The target, an Fe-S-cluster containing protein from a Chloroflexota bacterium: MANPCGDGTPDGDWQRYLNFRCTGCGNCCRRTHVLVTDEDLRRIERGVGLPVADFVHFVPEADLKLEKRSAWWVRFDSGRGAMALRHRPGGACMFLDEEQRCTIYEHRPVTCREHPFEVELSDTGALNFIALSDIVECPHDWDGNISRRDVIKTSRWNEKQSDVFLDDVGRWNRRRKGRKTRPGFLRYLGFDV

The starting design, a 63-residue minibinder: MKYIIEILVELENGMMYFRAEADLEDPNDEEKIKEIVDKTLKRVEKRYPGKEYTLSVSIYEER

The binder's second strand pairs with the target's backbone at N128 and I130. Nearby, the target offers nonpolar side chains (L127, F129, A131), a helix bearing W14, R16 and Y17, and the acidic E118 and E120. Every structure and binding effect described here is computed, not measured. Each step alters the template, meaning the best design so far.

## Step 1: positions 16 and 19

Q: What do M16→W and R19→F do?

A: Computed binding goes down sharply. In the template, M16 rests on target F129 and A131, while R19 touches target L127 and pairs backbones with N128. The rings may be too bulky, but the variant cannot be placed reliably.

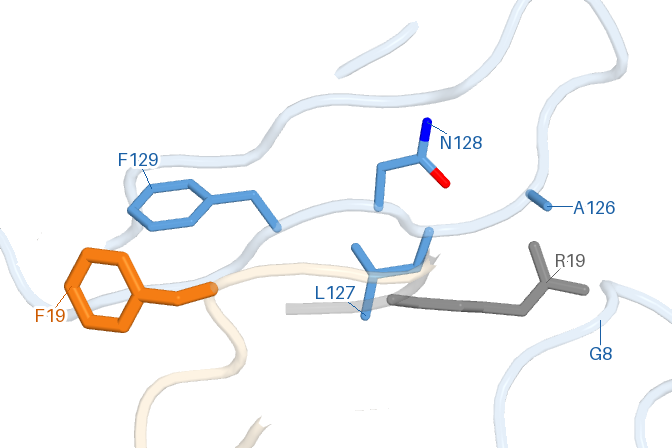
R19→F overlaid on the template's pose near target L127 and N128, with the old side chain gray, the new orange and target residues blue. These views use one predicted model apiece and draw its polar contacts as dashes; the text goes by what most predictions agree on, which may be fewer bonds.

## Step 2: positions 15 and 19

Q: How do M15→E and R19→Y fare?

A: The pair scores far below the template, and its binding geometry is uncertain. Binder M15 lies against target R16 and Y17. Glutamate could attract that arginine but sacrifices nonpolar surface; the tyrosine may also contribute.

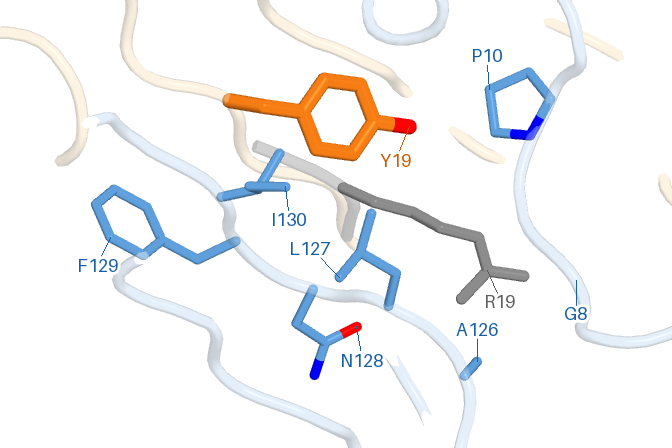
R19→Y overlaid on the template's pose, beside target L127 and N128.

## Step 3: positions 18 and 19

Q: What about F18→L with R19→M?

A: This is a large predicted loss, with no dependable placement. Binder F18 meets target F129, an aromatic contact that leucine may imitate poorly, though the two replacements cannot be judged separately.

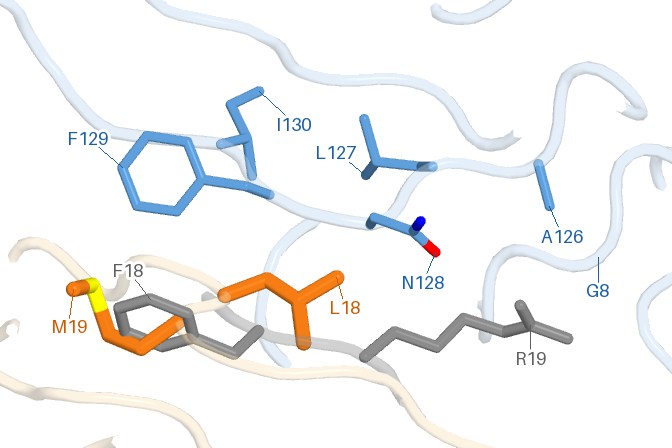
F18→L and R19→M overlaid on the template's pose, near target N128 and F129.

## Step 4: position 8

Q: What follows from L8→E alone?

A: It is strongly disfavored by the calculation. L8, on the binder's first strand, only grazes target D13 and R16, yet the variant finds no convincing fit. Repulsion from D13 is one possible cause.

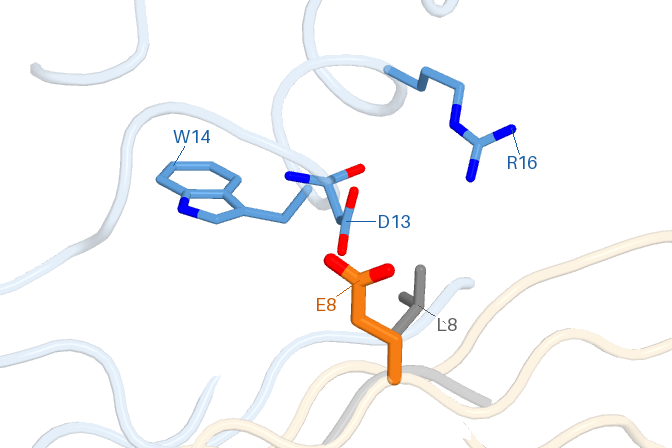
L8→E overlaid on the template's pose, by target D13, W14 and R16.

## Step 5: positions 15 and 17

Q: How do M15→V and Y17→M compare with the template?

A: They score far below it, leaving the complex poorly defined. Binder Y17 nestles against target W14, L127 and I130 and pairs backbones with I130. Removing its ring while shortening residue 15 plausibly thins the central packing.

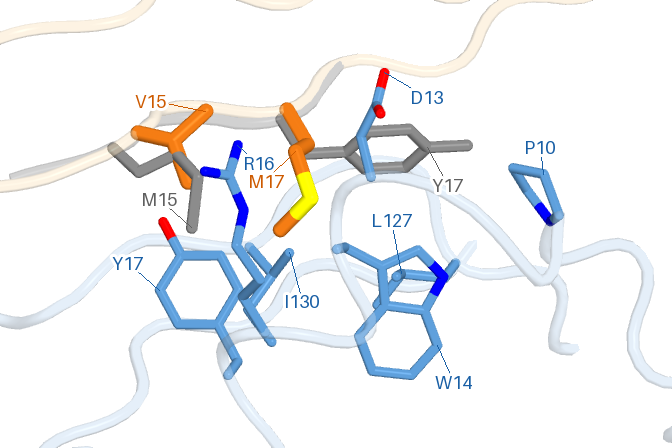
M15→V and Y17→M overlaid on the template's pose, near target W14, Y17 and I130.

## Step 6: position 6

Q: Does E6→W change anything?

A: Computed binding falls steeply, and the binder's placement becomes doubtful. E6, on its first strand, has no lasting target contact in the template, so contacts do not explain this.

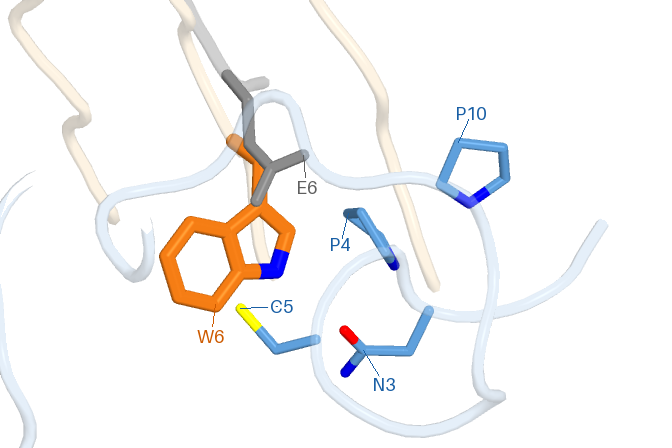
E6→W near target P4, C5 and P10.

## Step 7: positions 43 and 47

Q: What happens with R43→M and R47→F in the binder's helix?

A: The pair is computed to be unfavorable, and its docking is uncertain. R43 forms a salt bridge with target E120 and leans on F129; R47 bridges to target E118 and hydrogen-bonds to the L132 backbone. Nonpolar side chains cannot supply those polar links, which probably matters.

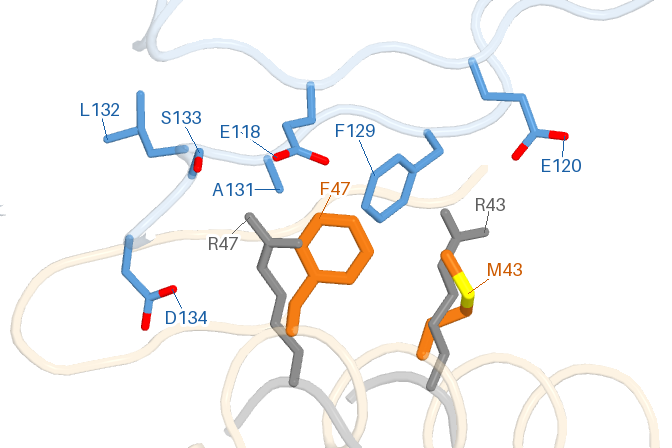
R43→M and R47→F near target E118, E120 and F129.

## Step 8: positions 19 and 43

Q: And R19→F with R43→E?

A: The predicted loss is large, with no trustworthy arrangement. Glutamate at 43 may repel target E120, but R19→F also appears in step 1 and could share the responsibility.

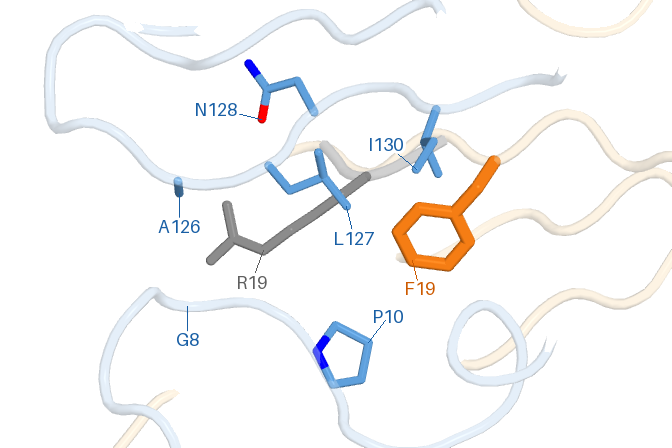
R19→F overlaid on the template's pose, next to target L127 and N128.

## Step 9: positions 16 and 38

Q: Where do M16→R and D38→E lead?

A: Computed binding drops heavily, and no clear binding mode emerges. Arginine brings charge to the nonpolar target F129 and A131, a likely mismatch. D38, in the binder's helix, lacks a stable target contact, though its replacement could still matter.

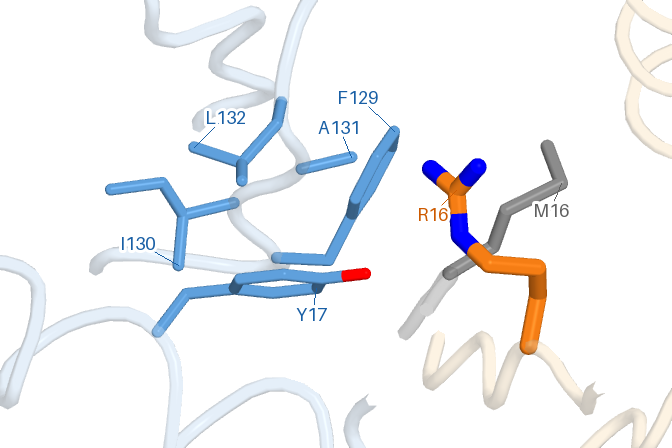
M16→R near target F129 and A131.

## Step 10: positions 56 and 58

Q: What do S56→K and S58→T bring?

A: A predicted gain, and both enter the template. Neither position, on the binder's third strand, holds a target contact before or after, so the cause is unclear. Threonine's preference for strands might help.

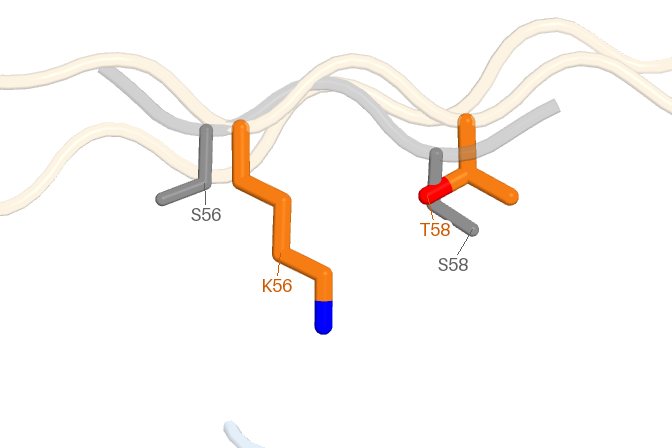
S56→K and S58→T, with no target residue close enough to draw.

## Step 11: positions 17 and 43

Q: How does Y17→M combine with R43→Y?

A: The combination scores far below the new template and cannot be positioned with confidence. It removes both the ring against target W14 and the charge facing target E120; either could be costly.

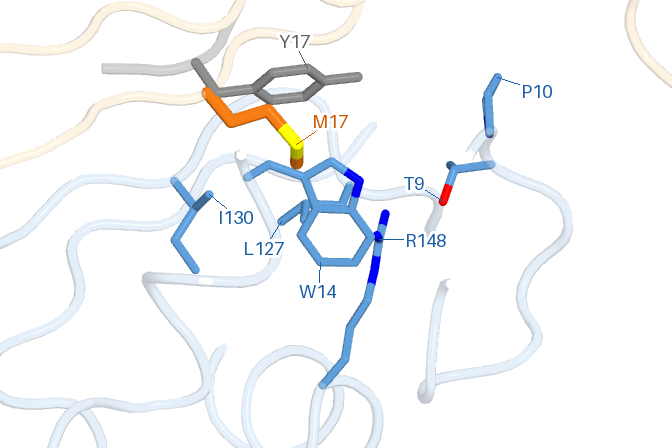
Y17→M near target W14, L127 and I130.

## Step 12: positions 11 and 13

Q: What comes of L11→E and N13→H?

A: They are favored by the calculation and join the template. These binder positions, in the first strand and the following loop, make no persistent target contact in either form, leaving the gain unexplained.

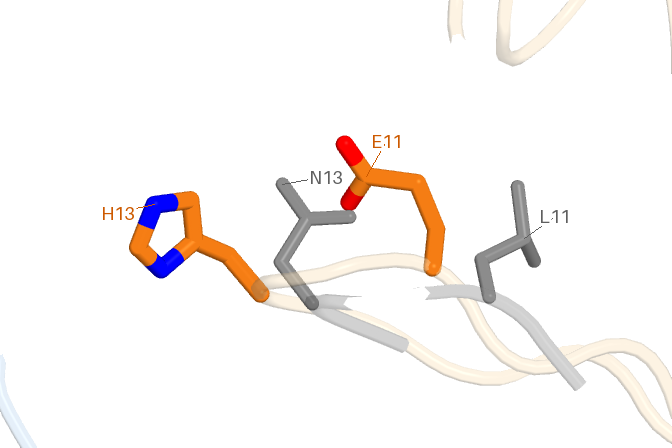
L11→E and N13→H, with no target residue within drawing range.

## Step 13: position 47

Q: What does R47→Q do by itself?

A: It is computed to be strongly unfavorable. In this template, R47 forms salt bridges with target E118 and D134. Glutamine still touches D134 and hydrogen-bonds to the target's L132 backbone, but loses the bridges, suggesting that positive charge is what counts.

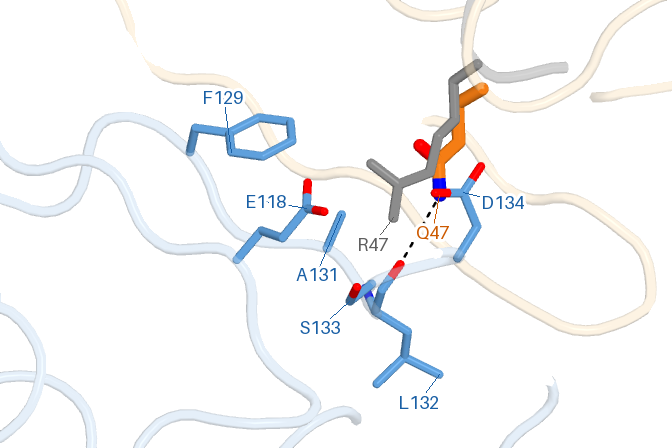
R47→Q beside target E118, L132 and D134.

## Step 14: positions 18 and 47

Q: What about F18→L with R47→N?

A: Computed binding goes far down, and the geometry is unresolved. Short, neutral asparagine cannot form the salt bridges to target E118 and D134, while leucine may cover target F129 less well.

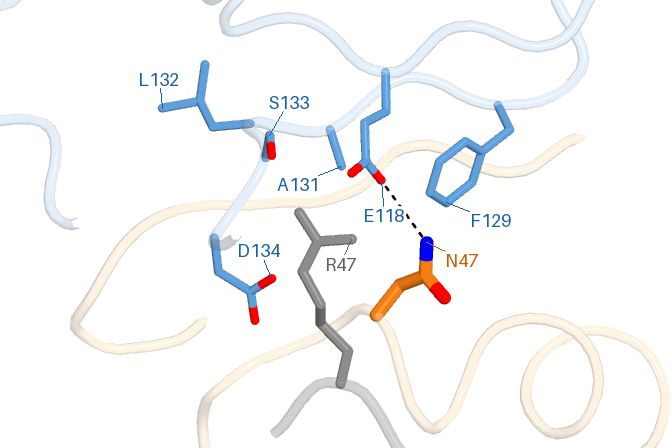
R47→N near target E118, L132 and D134.

## Step 15: position 15

Q: How does M15→F fare?

A: It scores far above the template and is kept. M15 lies against target R16 and Y17, its backbone hydrogen-bonded to the latter. F15 instead settles among target W14, Y17, F117, I130, A131 and L132 and pairs backbones with L132. The ring appears to fill a hydrophobic pocket and extend the strand pairing.

Elsewhere, binder L8 gains contact with target W14, and binder E10 gains a hydrogen bond to target Y17, while the backbone of binder M16 loses one to that tyrosine.

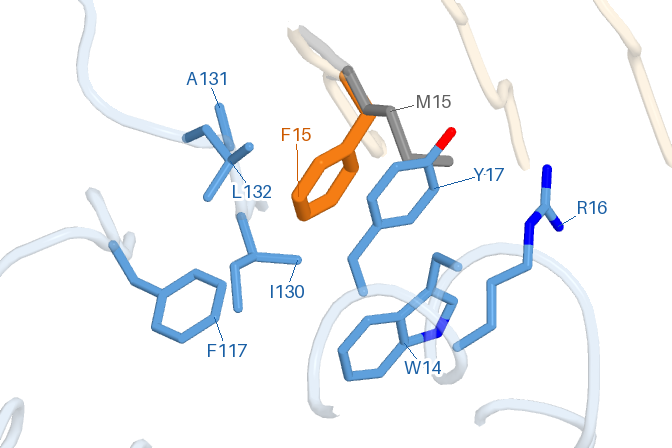
M15→F among target W14, Y17, F117, I130 and L132.

## What the predictions favor

The best design carries L11→E, N13→H, M15→F, S56→K and S58→T, a large predicted gain over the start, and its interface is modelled with confidence.

Its sequence: MKYIIEILVEEEHGFMYFRAEADLEDPNDEEKIKEIVDKTLKRVEKRYPGKEYTLKVTIYEER

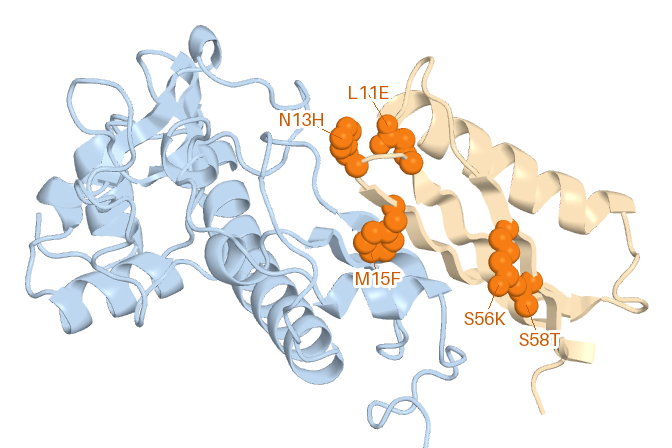
The final complex, with the target pale blue, the binder pale orange and side chains that differ from the start as orange spheres.

The predictions favor a binder strand whose residues 15, 17 and 19 pair with the target backbone at L132, I130 and N128. Phenylalanine at 15 has direct support, as does arginine at 47, facing target E118 and D134. Binder M16 and F18 against target F129, binder Y17 against target W14, and binder R19 and R43 also seem worth keeping, although each is replaced only in pairs. Further salt bridges join binder E10 to target R16 and, in the final model, binder K56 to target D13.

The calculations disfavor tryptophan at binder position 6, glutamate at 8 and loss of charge at 47. Less certainly, they argue against replacing R19 or R43, putting bulk or charge at 16, and removing the rings at 17 and 18.